# A two-helix minibinder against an HxlR-type protein

The starting design is a 76-residue minibinder that lays two helices against an HTH hxlR-type domain-containing protein from Secundilactobacillus.

Target: MIVTKRDISVGTRVGLELINNKWYALILTNLTDDFSDFMILRKKIRGISTLNLLLAISKLMTLGLITDDDEYAYRLLPAGVAMQNVLNTLHHWGNQQLKGLNQATMR

Starting design: DSEDDREFLEEIIRELKELIPINKKEIKSLRRSRSGDSPDSEEVIRELERLQRRLEDLLDRFERRAERERRERRRQ

Predicted starting complex, target first:
Amino acid sequence: MIVTKRDISVGTRVGLELINNKWYALILTNLTDDFSDFMILRKKIRGISTLNLLLAISKLMTLGLITDDDEYAYRLLPAGVAMQNVLNTLHHWGNQQLKGLNQATMR
Amino acid sequence: DSEDDREFLEEIIRELKELIPINKKEIKSLRRSRSGDSPDSEEVIRELERLQRRLEDLLDRFERRAERERRERRRQ
């Protein structure tokens, strides 16, 4: 793969595709490095069906971001922790932009 | 252990029981319509078969969990 200055890198594109999927982002932000049960995770993610949770978990495990304990509990792997930190940074950045907009509107 | 947890577990079990035959039917339909190995068709079928195994495994797991919780309540 040749990366040019006119396009974002392949690595950046992969990251953007992951964080743009709301189910992947919600799963990654709701897990830790401790195992969390499938049922608990389904409860935390409002609106997710059992099917969508299974599919998203399967993809995240295939990508090496999370792992299971063979009893349908899941935790972050180091790559998953790194992506969660990216998501947290986006969250904080976005909230700071919204505070600026709200303050400007109320002046 | 709570009534809300039992109801939620039963909802998950119901969802799995509904999905399993639907997914089996879709796999069967795709295999009948396929007329050779194309990478896209083969990959879709493999993904659905993987999903089927996971649906069945999860159903078995949660049914065993529900049975264990019933037995524990009777012991107490």

Helix 1 runs along the target's M39, R42, K43, T50 and L51, mixing hydrophobic packing with salt bridges. Helix 2 covers the target's F38, L51, L54, L55 and S58 and reaches loop residues D37, E71 and Y72. All structures and binding outcomes here come from computation, not experiment. Each round changes the binder and compares the result with the current lead, the best design so far.

## The helix 2 face and its neighbors

Round 1. The binder's D57 only grazes the target's Y72. What does D57H do?

Prediction: Binding is essentially unchanged, and the starting design remains the current lead. Histidine rests against Y72, but extra contact at this edge appears to count for little.

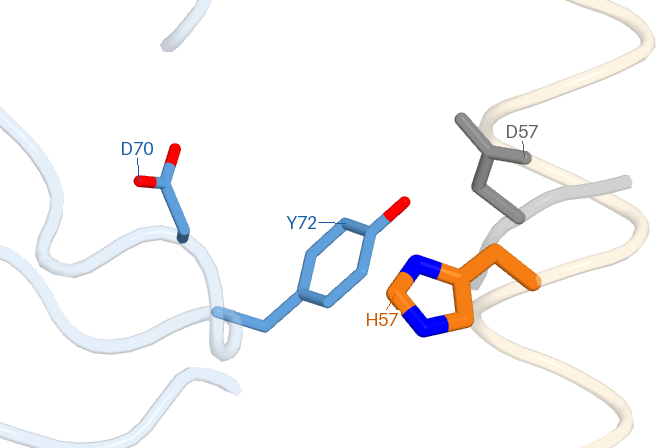
D57H near the target's D70 and Y72, with the old side chain gray, the new one orange and target residues blue. Throughout, dashed lines are the polar contacts of just the one model drawn; the text follows the consensus of the predictions, so the two can differ.

Round 2. The binder's D5 pairs with the target's K43 and, like L9, touches M39. D57 skims the target's Y72, while L58 sits against F38, L54 and Y72. How do D5E, L9F, D57L and L58V fare together?

Prediction: The variant underperforms in silico and is dropped. It has no reliable modelled placement. A shorter valine could leave a hydrophobic gap, or phenylalanine could crowd the target's M39, but no single change can be blamed.

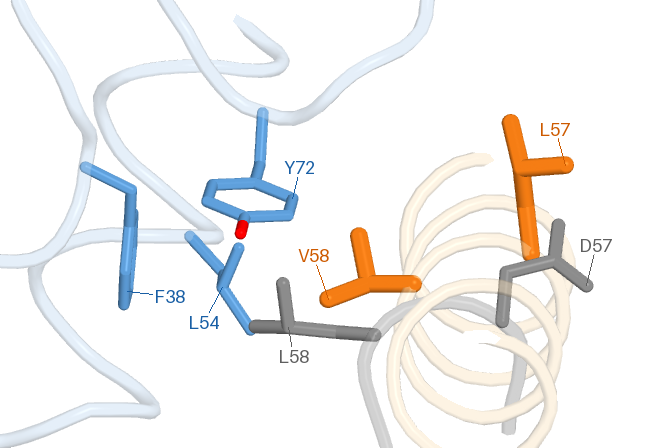
L58V and D57L beside the target's F38, L54 and Y72.

Round 3. The binder's I12 lies against the target's M39 and R42, R54 hydrogen-bonds to S58, L55 touches L54, and R65 pairs with D37. What follows from I12Q, R54T, L55D and R65I?

Prediction: The set is predicted to be harmful, so the current lead stays. The model cannot settle on a bound arrangement. Putting polar groups in place of hydrophobic I12 and L55 is a plausible cost, though these changes are not separated from the others.

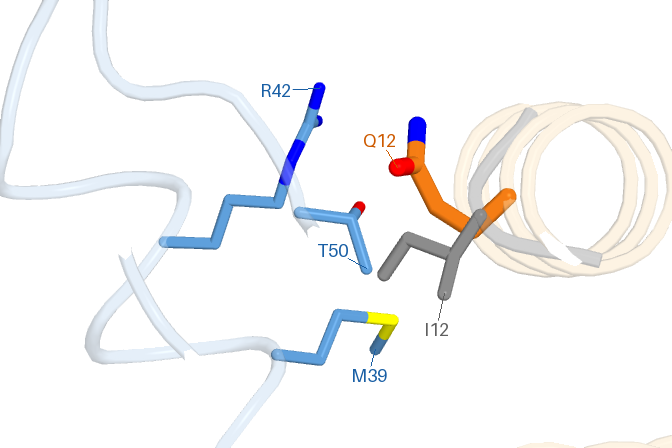
I12Q, overlaid on the earlier design's pose, with the target's M39, R42 and T50.

Round 4. The binder's E11 forms a salt bridge with the target's R42. What happens with the shorter acid of E11D?

Prediction: The change is predicted to be harmless but is not kept. Aspartate hardly reaches R42, while the binder's D57 and R61 gain hydrogen bonds to the target's Y72 and D70 backbone, respectively. The bridge may be dispensable because the binder's E15 also pairs with R42.

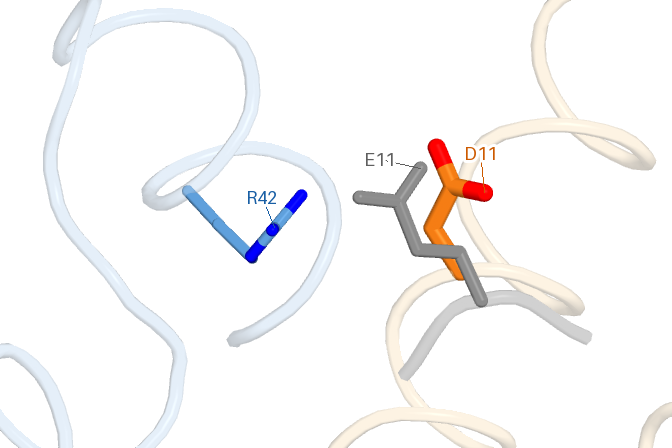
E11D next to the target's R42.

Round 5. The binder's R54 touches and hydrogen-bonds to the target's S58. What does reversing its charge with R54D do?

Prediction: Predicted affinity is higher, and R54D enters the current lead. The aspartate packs against the target's Y72 and hydrogen-bonds to it, and the binder's D57 gains a bond to that residue too. A short carboxylate can accept a hydrogen bond from a tyrosine hydroxyl, which may suit this spot better than a long, flexible arginine.

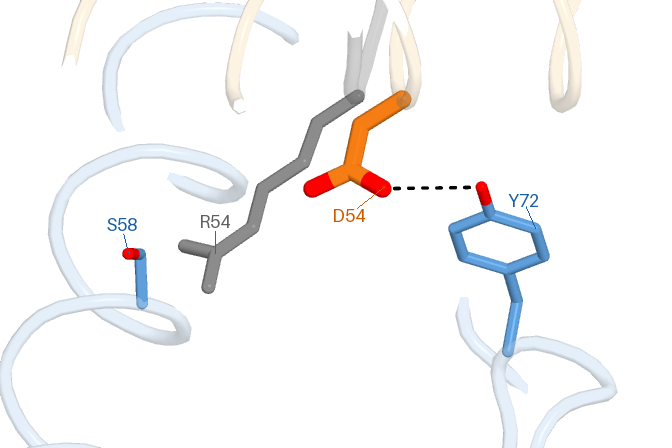
R54D with the target's S58 and Y72.

Round 6. The binder's E43, on helix 2, has no persistent contact with the target. Does removing its charge with E43Q matter?

Prediction: Predicted binding is unchanged, and the current lead stands. Glutamine also stays clear of the target, which probably explains the result. Elsewhere, the binder's F8 meets the target's R42 and R61 pairs with E71, without an overall gain.

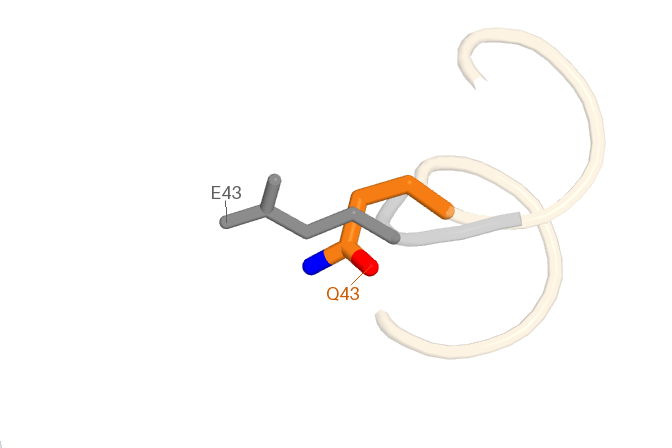
E43Q, with no target residue near enough to draw.

## Around the target's F38, M39 and R42

Round 7. The binder's I12 nestles against the target's M39 and R42. How does I12H fare?

Prediction: The variant is predicted to bind far worse and is set aside. No dependable pose emerges. Methionine and the carbon stem of arginine offer a greasy surface, which probably suits isoleucine better than a polar ring. Glutamine here, in round 3, could have posed a similar problem.

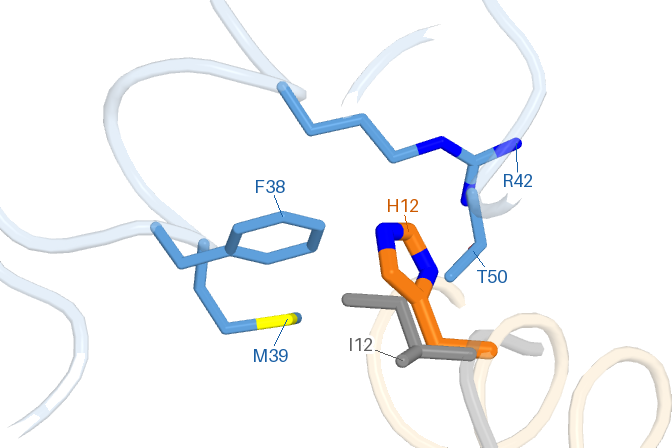
I12H among the target's F38, M39, R42 and T50.

Round 8. The binder's L58 occupies the patch formed by the target's F38, L54 and Y72. What does an aromatic ring do there, in L58Y?

Prediction: The change is predicted to be very harmful, and leucine stays. The binder's position on the target becomes uncertain. Tyrosine is larger and less adaptable than leucine and carries a hydroxyl that needs a partner, so it may not fit this hollow.

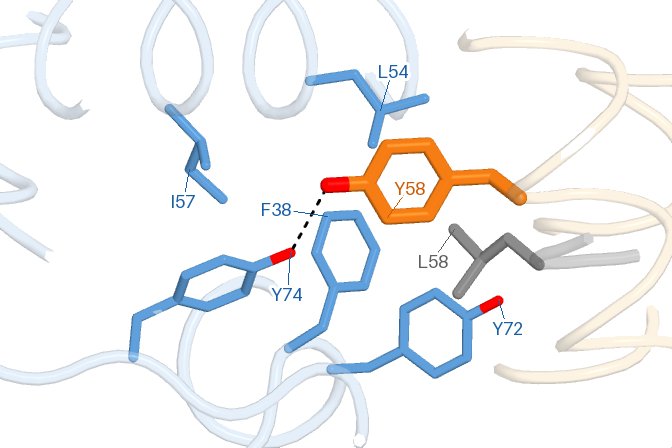
L58Y with the target's F38, L54, I57, Y72 and Y74.

Round 9. The binder's D5 pairs with the target's K43, E11 and E15 pair with R42, and E15 also hydrogen-bonds to T50. The binder's R50 brushes the target's S58. What is the effect of D5F, E11W, E15Y and R50Q?

Prediction: Predicted affinity is much lower, and the set is dropped. There is no trustworthy pose to inspect. Aromatics replace the acids facing the target's R42 and K43, so lost charge pairing is a likely cause, although each change's share is unknown.

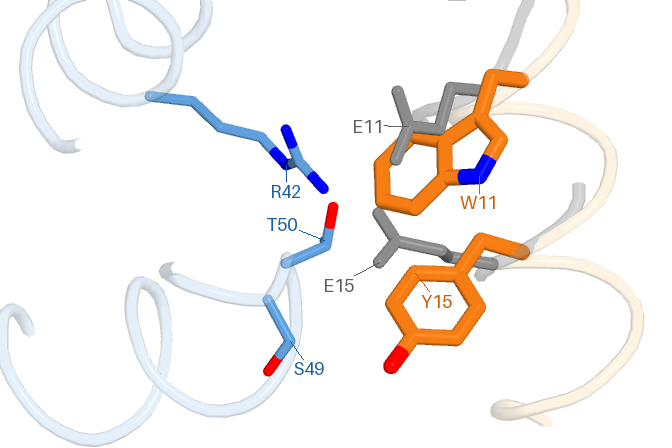
E15Y and E11W, overlaid on the earlier design's pose, near the target's R42, S49 and T50.

Round 10. The binder's D5 touches the target's M39 and forms a salt bridge with K43. What does D5Y do alone?

Prediction: Predicted binding is sharply reduced, so aspartate remains. The model finds no convincing complex. Tyrosine removes the charge and adds bulk, and either could matter. The round 2 variant kept the charge with glutamate and also underperformed in silico, but its other changes leave the role of length unresolved.

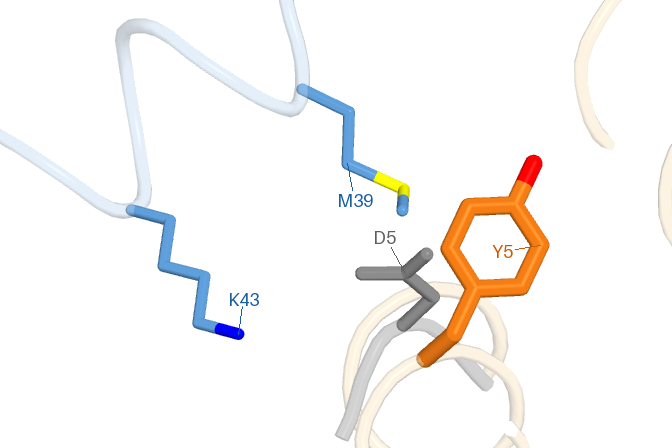
D5Y beside the target's M39 and K43.

## From the Y72 loop across to helix 1

Round 11. In the current lead, the binder's R61 lies against the target's E71 and Y72 and hydrogen-bonds to the D70 backbone. What comes of R61K?

Prediction: The variant outperforms the current lead in silico and replaces it. Lysine hydrogen-bonds to the backbone of the target's E71 and still touches Y72. The binder's D54 loses its packing with Y72, and D57 its hydrogen bond. A compact amine may fit this acidic loop more easily than arginine's broad tip.

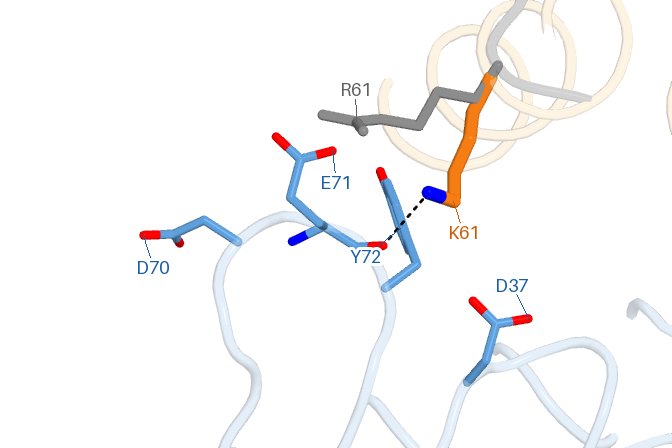
R61K among the target's D37, D70, E71 and Y72.

Round 12. The binder's F8 rests on the target's M39, R42 and K43. How does the smaller side chain of F8L do?

Prediction: The change is predicted to be helpful and is carried forward. Leucine keeps the same partners, and the binder's D54 regains packing with the target's Y72. The contacts do not clearly explain the gain, but a branched aliphatic group may settle among these flexible side chains better than a flat ring.

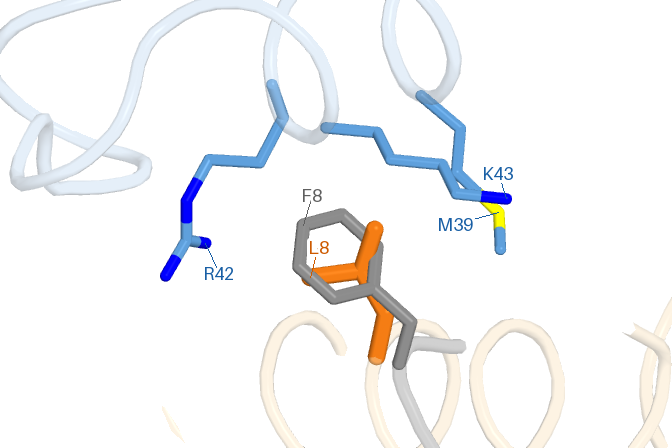
F8L against the target's M39, R42 and K43.

Round 13. The binder's L58 now touches the target's F38 and Y72. What happens with L58F, a ring with no hydroxyl?

Prediction: The variant strongly underperforms in silico and is not kept. Phenylalanine touches the target's F38, L54 and Y72, but the binder's E15 loses its bond to the target's T50 backbone, and the binder's L51 leaves the target's L54 and L55. The ring seems to disturb the wider fit. Taken with tyrosine, this points to bulk or shape as the problem, beyond any cost of a hydroxyl.

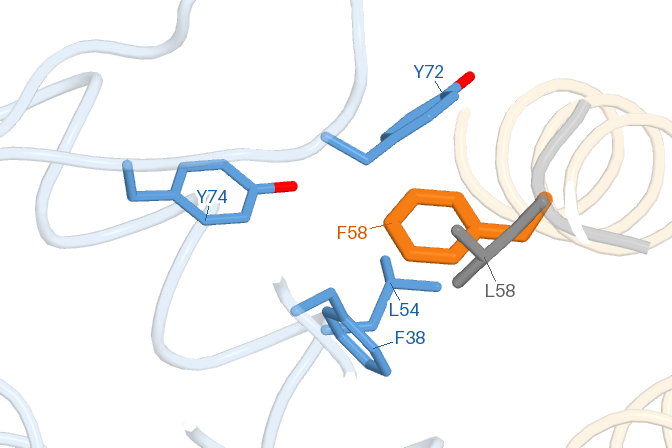
L58F with the target's F38, L54, Y72 and Y74.

## Around the target's T50, L51 and L54, and back to M39

Round 14. The binder's L19 contacts the target's L51, and the binder's L55 only grazes the target's L54. The binder's D57 rests on the target's Y72, and R65 pairs with D37. How do L19I, L55A, D57G and R65E fare?

Prediction: Predicted binding is improved, and all four changes join the current lead. Isoleucine keeps the contact with the target's L51, alanine and glycine only skim L54 and Y72, and glutamate has no lasting partner. The binder's D54 also lets go of Y72. These contacts do not account for the gain, and no one change can be credited, but the lost interactions appear nonessential.

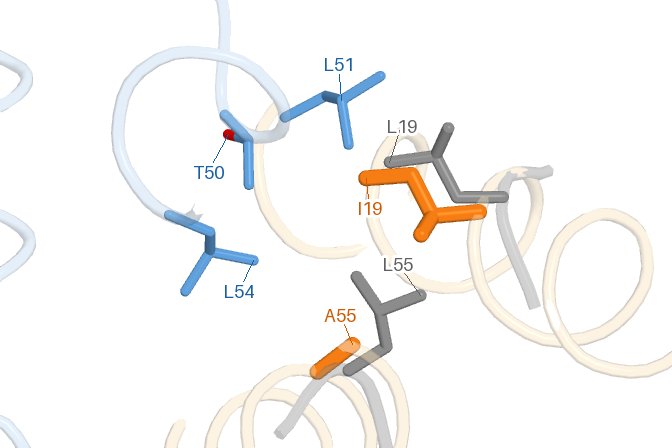
L19I and L55A near the target's T50, L51 and L54.

Round 15. The binder's L8 lies on the target's M39, R42 and K43, and E15 bonds to R42 and T50. The binder's I19 meets the target's L51, while F62 covers F38 and M39. What do L8D, E15L, I19Y and F62I do?

Prediction: The combination is predicted to bind much worse and is discarded. Its placement is unresolved. It puts a charge at a packing position, removes the polar bonds of E15 and reshapes other hydrophobic contacts, any of which could contribute.

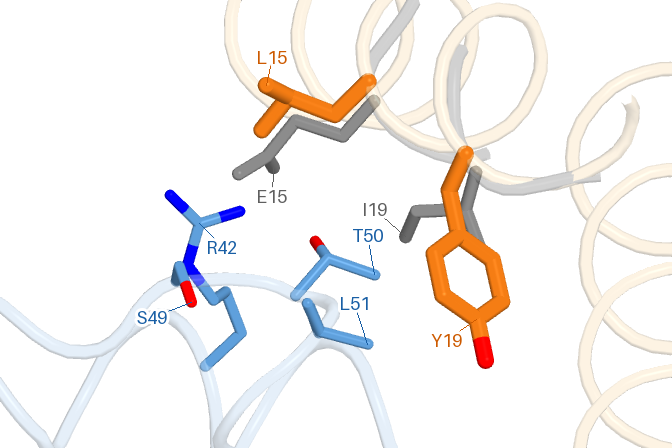
E15L and I19Y, overlaid on the earlier design's pose, with the target's R42, S49, T50 and L51.

Round 16. The binder's L16 sits against the target's T50. What is the effect of enlarging it with L16F?

Prediction: Predicted affinity is far lower, and the current lead holds. The ring touches the target's F38 as well as T50, and the binder's D54 returns to Y72, but the binder's L51 separates from the target's L51. As at position 58, added bulk may gain a local contact while upsetting the packing nearby.

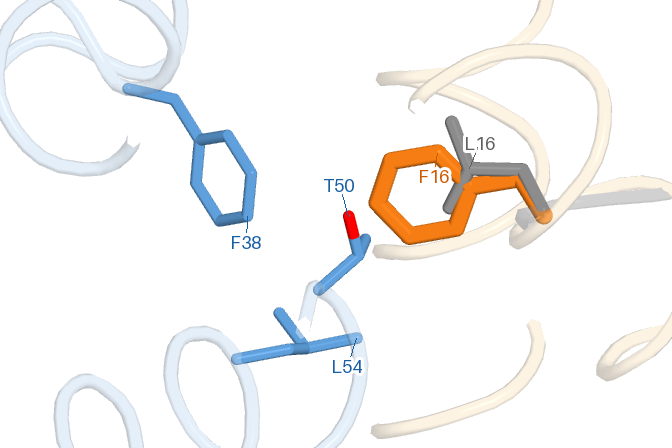
L16F among the target's F38, T50 and L54.

Round 17. The binder's L9 packs against the target's M39. What does trimming it with L9A do?

Prediction: The change is predicted to be harmless, with no gain, so leucine stays. Alanine scarcely reaches M39, and the binder's I12 picks up the target's F38 as F62 releases it. Position 9 may be secondary because other binder residues also cover M39.

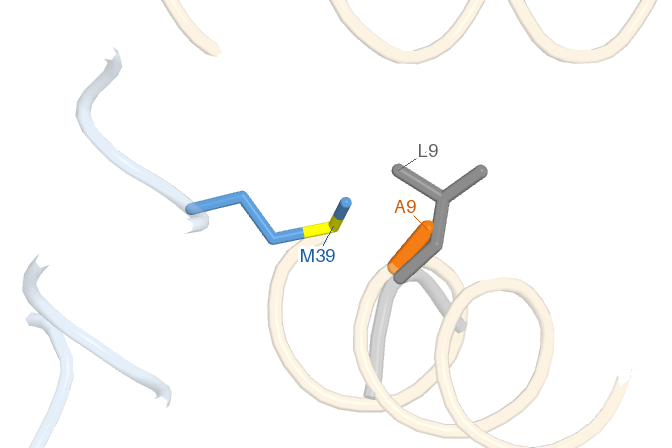
L9A next to the target's M39.

## What this target wants from a binder

The best design is the round 14 lead, which carries F8L, L19I, R54D, L55A, D57G, R61K and R65E. It has a confidently modelled interface and is predicted to bind far better than the starting design.

Final design: DSEDDRELLEEIIRELKEIIPINKKEIKSLRRSRSGDSPDSEEVIRELERLQRDAEGLLDKFEREAERERRERRRQ

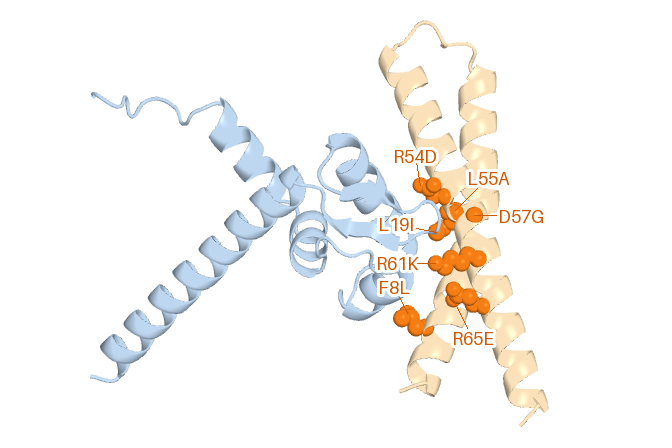
The final complex, with the target pale blue, the binder pale orange and side chains that differ from the start as orange spheres.

The predictions favor a hydrophobic face of medium-sized aliphatic side chains. Leucine at binder position 8 and isoleucine at 12 cover the target's M39 and R42, leucine at 16 meets T50, and leucine at 58 fits against F38 and Y72. The binder's I19, L51 and F62 complete this face, though none is tested alone.

Around it, the predictions favor acids facing the target's basic residues: D5 for K43, and E15 for R42 and neighboring T50, with the case for E15 resting on its contacts and on grouped changes. Lysine is preferred at binder position 61, where it ends up pairing with the target's D37 and bonding to the E71 backbone. Aspartate is preferred to arginine at 54, although its bond to the target's Y72 does not last. Binder positions 9, 11, 43 and 57 tolerate the single changes tried.

The predictions argue against aromatic rings at binder positions 5, 16 and 58, and against histidine at 12. On this target, they favor side chains that preserve the fit of both helices over larger ones that simply touch more.